The target was a DCL family protein from Massilia polaris, possibly a single domain of it. The site lay across two of its helices and the neighboring loops, and the binder was a helical miniprotein of 75 residues. All structures and effects on binding described here were computed, and none was tested at the bench.

Target sequence: MQNYKIMTRAIELNNGRFWRTFGEVAKHFSDMLSRYSPGDEVTDSKDHEDLCALLSRYDSILDRDRPSKIGCGIKYFTKEHNTDFSWSSTGFWVHRNDGSSCDFSLKKALGPLPEK

Starting binder sequence: SNSNSELTEYDKELLELLQKALKEGNAELAVEVIDVLIETVFYTNSDKLARELKKILKKYGVKEYEGIFEIQQQP

At the outset, the binder's helix 2 lay against target Phe22, with binder Glu39 forming a salt bridge to target Arg9. Helix 4 and the tail reached target Ala26, Lys27 and Leu106. Each round mutated the best design so far, called the current lead.

In round 1, N45D was predicted to raise binding greatly. Binder Asn45, in the loop after helix 2, had hydrogen bonded to target Lys107, and aspartate turned this into a salt bridge. The two side chains are nearly the same size, so the added negative charge was the likely benefit. The binder also shifted, gaining helix 1 contacts with the target's N-terminus and losing a backbone hydrogen bond from its Phe42 to target Lys107. The variant became the current lead.

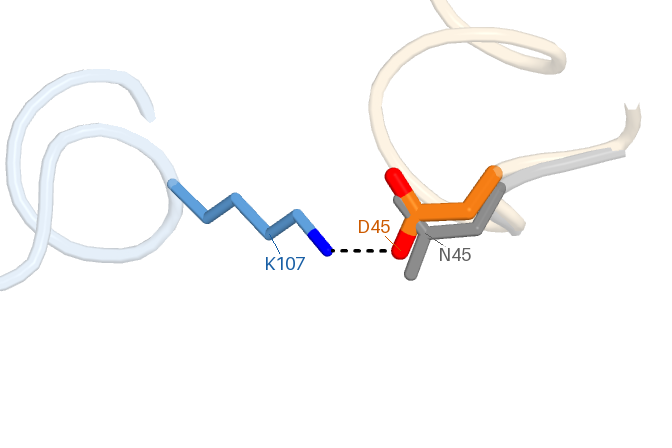
N45D beside target Lys107, with the old binder laid onto the new pose, the old side chain in gray, the new in orange and the target in blue. Throughout, dashed lines are the polar contacts of just the one model drawn; the discussion ignores those that don't recur across predictions.

In round 2, the modeled Y10F+E13R+D35P+I38V variant bound far less favorably than the current lead, and no reliable placement emerged. Binder Tyr10 and Glu13 had touched target Tyr4, while Asp35 and Ile38 had rested on target Phe22 and Gly23. Proline can distort a helix and could not replace the hydrogen bonds from Asp35 to the target backbone. That made D35P a plausible cause, though it was not tested alone.

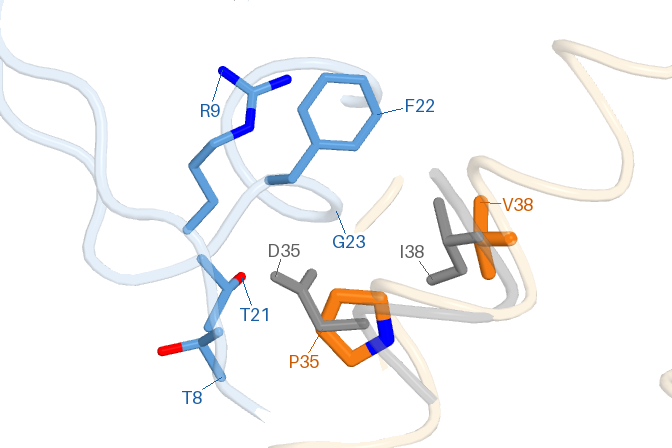
D35P and I38V laid onto the earlier pose, near target Thr8, Arg9, Thr21, Phe22 and Gly23.

In round 3, the Y10L+D11Q+G67N complex was computed to be tighter than that of the current lead. Binder Gly67 in helix 4 had made no lasting contact, whereas asparagine packed against target Ser30 and Asp31 and hydrogen bonded to Asp31 and Ser34. A short amide suits such a polar helix face, although its contribution was not isolated. In the binder's helix 1, Leu10 gave up the contact with target Tyr4, and position 11 stayed off the interface. The pose shifted, loosening other contacts with the target's N-terminus, and all three mutations were carried forward.

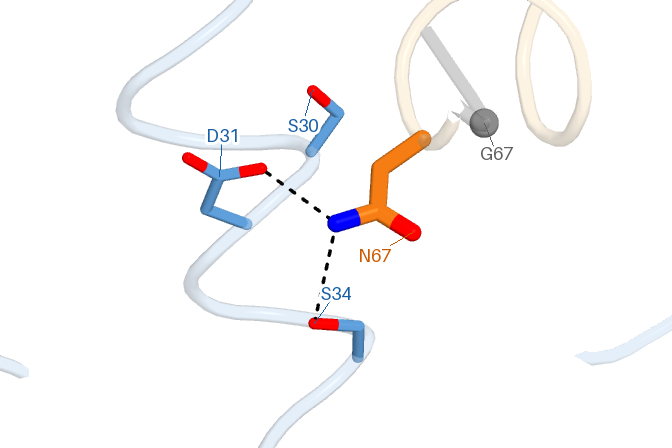
G67N with target Ser30, Asp31 and Ser34, the old binder laid onto the new pose.

Round 4 tested I38T+E39F+I68F+Q72W, and the forecast was much poorer binding. Binder Thr38 lost the packing that isoleucine had made on target Phe22. Phe39 still touched target Arg9 but could not pair with its charge, a role that binder Asp35 took up. Phe68 only grazed target Ala26, where isoleucine had fitted against both Ala26 and Lys27. Trp72 added packing on target Lys107, but the pose moved and binder Asp45 lost its salt bridge. Any of these losses could have contributed.

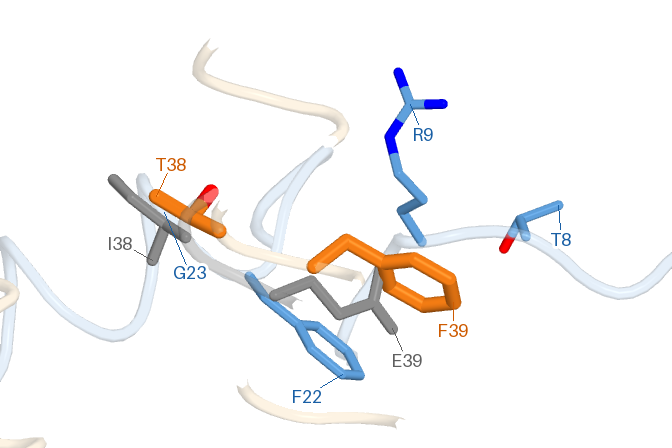
E39F and I38T with target Thr8, Arg9, Phe22 and Gly23.

With Y43F+E64F+Q72R in round 5, the modeled complex weakened sharply. Binder Phe43 extended its packing from target Pro112 to Phe22 and Gly111, and Phe64 kept contact with target Lys27. However, Arg72 lost the backbone hydrogen bond to target Lys107. Placing a positive charge near one lysine and removing a negative charge near another may have outweighed the extra packing.

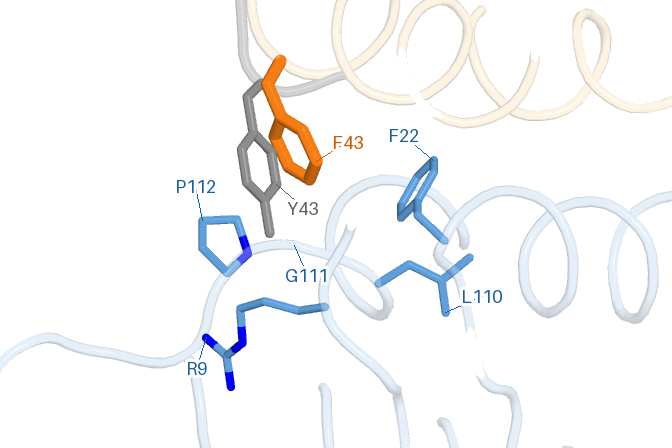
Y43F with target Arg9, Phe22, Leu110, Gly111 and Pro112.

For P75N in round 6, binding was expected to fall. The binder's terminal proline had packed against target Trp87, while asparagine merely brushed target Ser105 and Lys108. In this background, the tail apparently gave up a nonpolar contact without finding a firm replacement.

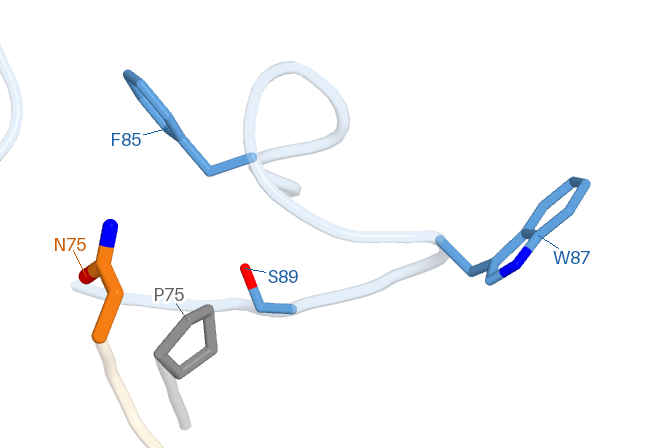
P75N near target Phe85, Trp87 and Ser89.

In round 7, the E32K+D35A+E39I+N67F variant bound far less favorably in the model and had no dependable pose. Binder Glu32 had been marginal to the interface, but the other three residues had all made hydrogen bonds: Asp35 to target Thr21, Glu39 to target Thr8, and Asn67 to target Asp31 and Ser34. Their nonpolar replacements could supply neither these bonds nor the salt bridge to target Arg9, so several anchors were probably lost together.

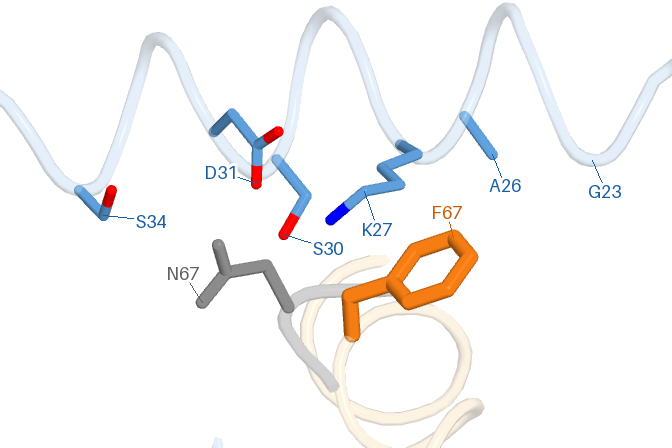
N67F near target Ala26, Lys27, Ser30, Asp31 and Ser34.

In round 8, Y43E+Q72M+Q73K+P75N gave a complex predicted to be tighter than that of the current lead. Binder Met72 traded a backbone hydrogen bond for packing on target Lys107, whose long aliphatic stem suits a flexible nonpolar partner. Asn75 now made a backbone hydrogen bond to target Ser105, and the unchanged binder Gln74 gained bonds to the backbone of target Leu106 and Lys107. Glu43 only skimmed target Pro112, as Lys73 did target Ser88 and Ser89. Since P75N alone had been unfavorable, its companions either compensated for it or helped the tail settle differently. All four were retained.

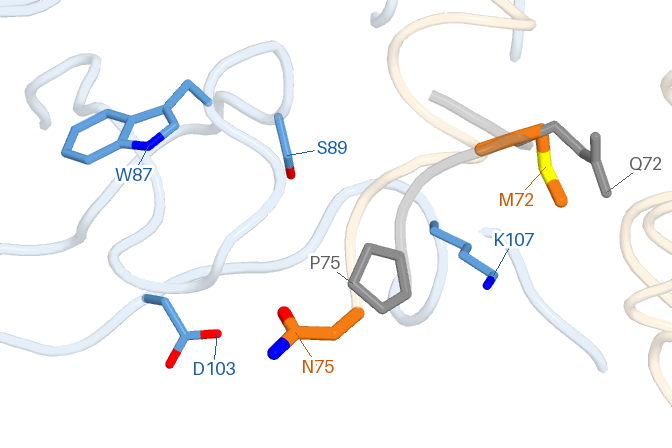
P75N and Q72M with target Trp87, Ser89, Asp103 and Lys107.

Round 9 introduced N26D+V31K+T40V, for which the prediction was much weaker binding. None of these binder positions, in or just before helix 2, had held a steady contact, and afterward only Val40 grazed target Met7. Elsewhere, binder Phe42 lost its packing on target Leu110, and Met72 its packing on target Lys107. The effect seemed indirect, perhaps arising from altered packing within the binder.

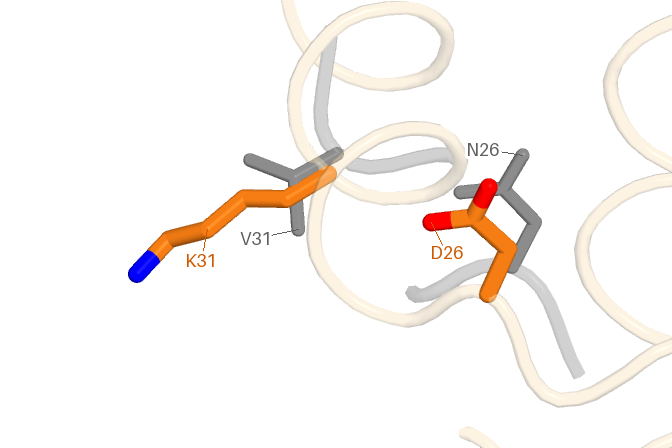
V31K and N26D, with no target residue close enough to be drawn.

Owing to V33T in round 10, the computed complex weakened greatly. Neither valine nor threonine at this helix 2 position touched the target steadily, yet binder Asn67 lost its hydrogen bond to target Asp31, and Gln74 lost one to target Lys107. Threonine resembles valine in shape but is polar, so it may have unsettled the binder's own fold. The contacts alone did not explain so large an effect.

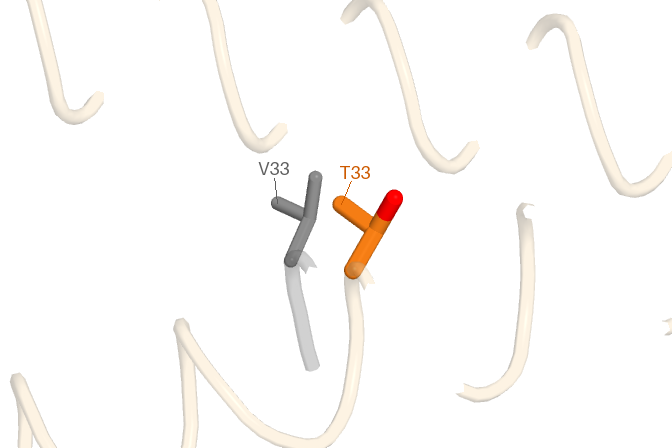
V33T, with no target residue near enough to be shown.

For I38M+E39M+T40I+I71M in round 11, the model expected binding to decline. Binder Met38 kept the contact with target Phe22, Ile40 stayed off the interface, and Met71 added target Leu110 to its neighbors Ser30 and Leu106. Met39 packed against target Met7, Thr8 and Phe22 but gave up glutamate's hydrogen bonds and its salt bridge to target Arg9. Binder Met72 also left target Lys107. The new nonpolar contacts apparently did not repay these losses.

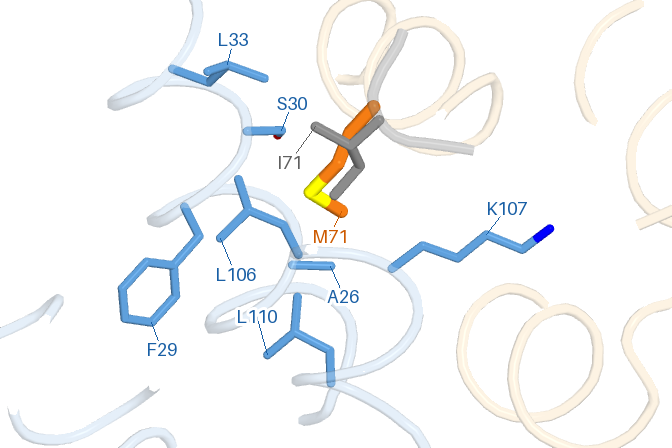
I71M among target Ala26, Phe29, Ser30, Leu33, Leu106, Lys107 and Leu110.

In round 12, the simulated I38M+F42D+E70M+M72H variant bound far less favorably and could not be placed with confidence. Binder Phe42 had packed among target Phe22, Ala26 and Leu110, and a small charged aspartate would suit that hydrophobic patch poorly. This was the likeliest cause, although the mutations also replaced binder Ile38 on target Phe22 and Met72 on target Lys107. Binder Glu70 had made no lasting contact.

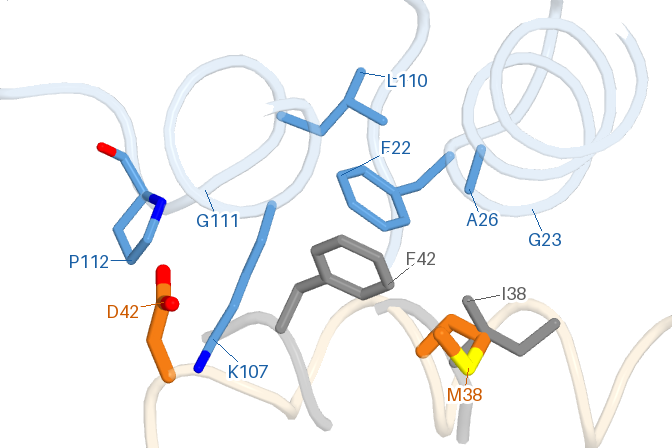
F42D and I38M laid onto the earlier pose, near target Phe22, Ala26, Lys107 and Leu110.

In round 13, the T40V complex was predicted to be about as tight as that of the current lead, and the mutation was not kept. Binder position 40 had no steady target contact with either side chain, and only the packing of its neighbor Glu39 on target Thr8 was lost. This suggested that the decline in round 9 involved N26D or V31K.

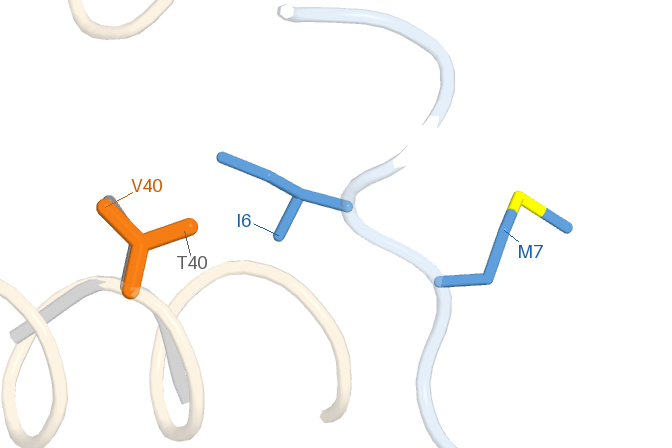
T40V near target Ile6 and Met7.

Round 14 tested I38M+E39L+E43F+K73R, and the computed result was much poorer binding. Binder Met38 and Leu39 both packed on target Phe22, but leucine abandoned the polar bonds to target Thr8 and Arg9. Phe43 gained packing on target Pro112, while Arg73 scarcely reached target Trp87. Binder Phe42 and Met72 also lost contact with target Leu110 and Lys107, respectively. As in round 11, a nonpolar residue at position 39 accompanied a predicted decline.

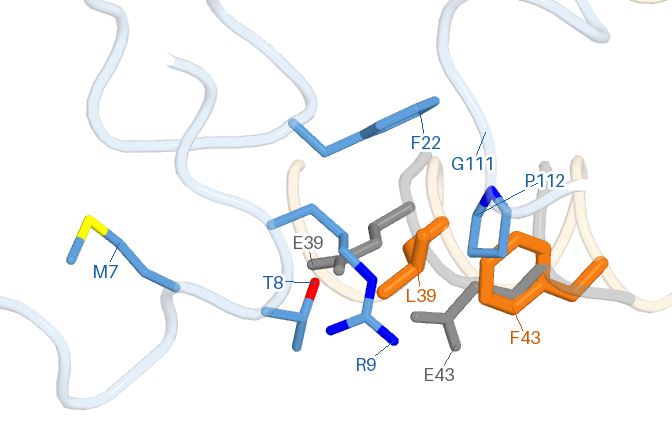
E39L and E43F near target Thr8, Arg9, Phe22 and Pro112.

With A27P+V31K+L53F in round 15, the predicted complex weakened severely. These positions in the binder's helices 2 and 3 lay off the interface before and after. The pose nevertheless shifted, and although the tail gained contacts, binder Asn67 lost its hold on target Asp31. A disturbed helical bundle was one possible explanation. V31K had now appeared in two unfavorable variants, though never alone.

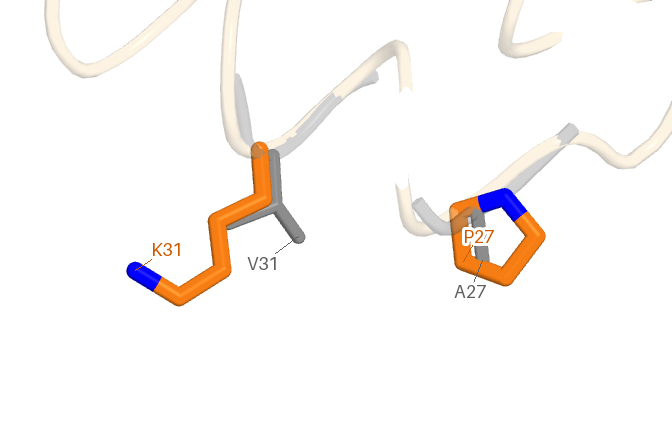
V31K and A27P, with the old binder laid onto the new pose and no target residue close enough to be drawn.

For E32I+E39D+E43Y in round 16, the model expected binding to hold roughly steady, and the current lead was kept. Binder position 32 remained off the interface, and Tyr43 restored packing on target Pro112. The shorter Asp39 lost glutamate's hydrogen bonds to the target backbone but preserved the salt bridge to Arg9 and the packing on Thr8 and Phe22. Charge therefore seemed to matter more than length at this position.

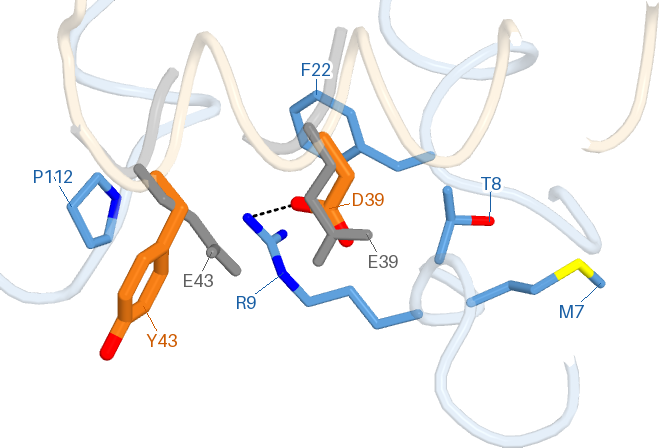
E39D and E43Y with target Met7, Thr8, Arg9, Phe22 and Pro112.

In round 17, the modeled E32Y+F42L+E43I+N67Q variant bound far less favorably, with no trustworthy pose. Binder positions 32 and 43 had contributed little contact. Leucine, however, offers less surface than Phe42 to target Phe22, Ala26 and Leu110, and glutamine's extra length could misplace the amide that Asn67 had presented to target Asp31 and Ser34. Even conservative changes may have spoiled these fits, but their effects were not separated.

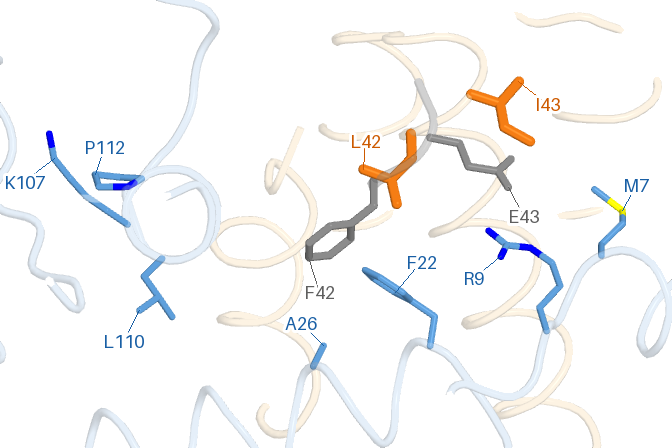
F42L and E43I near target Phe22, Ala26, Lys107, Leu110 and Pro112.

The best design overall came from round 8 and carried Y10L+D11Q+Y43E+N45D+G67N+Q72M+Q73K+P75N. It had a confidently modeled interface and was predicted to bind far better than the starting design.

Final binder sequence: SNSNSELTELQKELLELLQKALKEGNAELAVEVIDVLIETVFETDSDKLARELKKILKKYGVKEYENIFEIMKQN

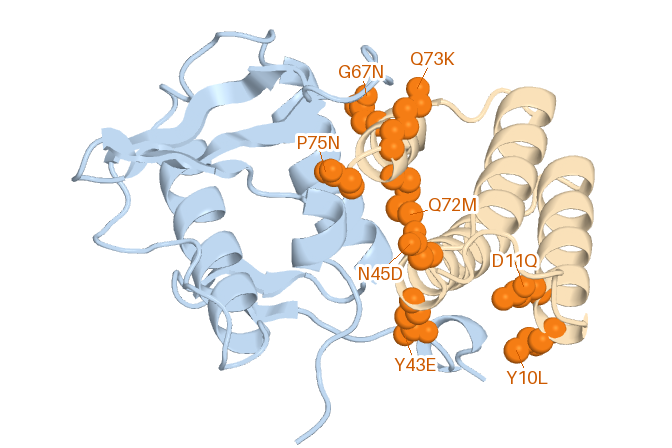
The final complex, with the target in pale blue, the binder in pale orange and side chains that differ from the start as orange spheres.

Taken together, the predictions favored a hydrophobic center bordered by well-matched polar groups. The center comprised binder Ile38 and aromatic Phe42 on target Phe22, with Ile68 and Ile71 against target Ala26 and Leu106, respectively. Around it, they favored acidic residues at binder positions 39 and 45 for target Arg9 and Lys107, Asp35 for target Thr21, and a short amide at 67 for target Asp31 and Ser34. Binder Met72 packed on target Lys107, and the tail hydrogen bonded along target Ser105 to Lys107. Only N45D was isolated as a gain, so the other preferences were less certain.

The predictions disfavored variants that replaced the polar anchors with nonpolar residues, shrank or charged binder Phe42, or put proline in helix 2. They also favored keeping binder Val31 and Val33 nonpolar, even though neither held a steady contact with the target in the final design.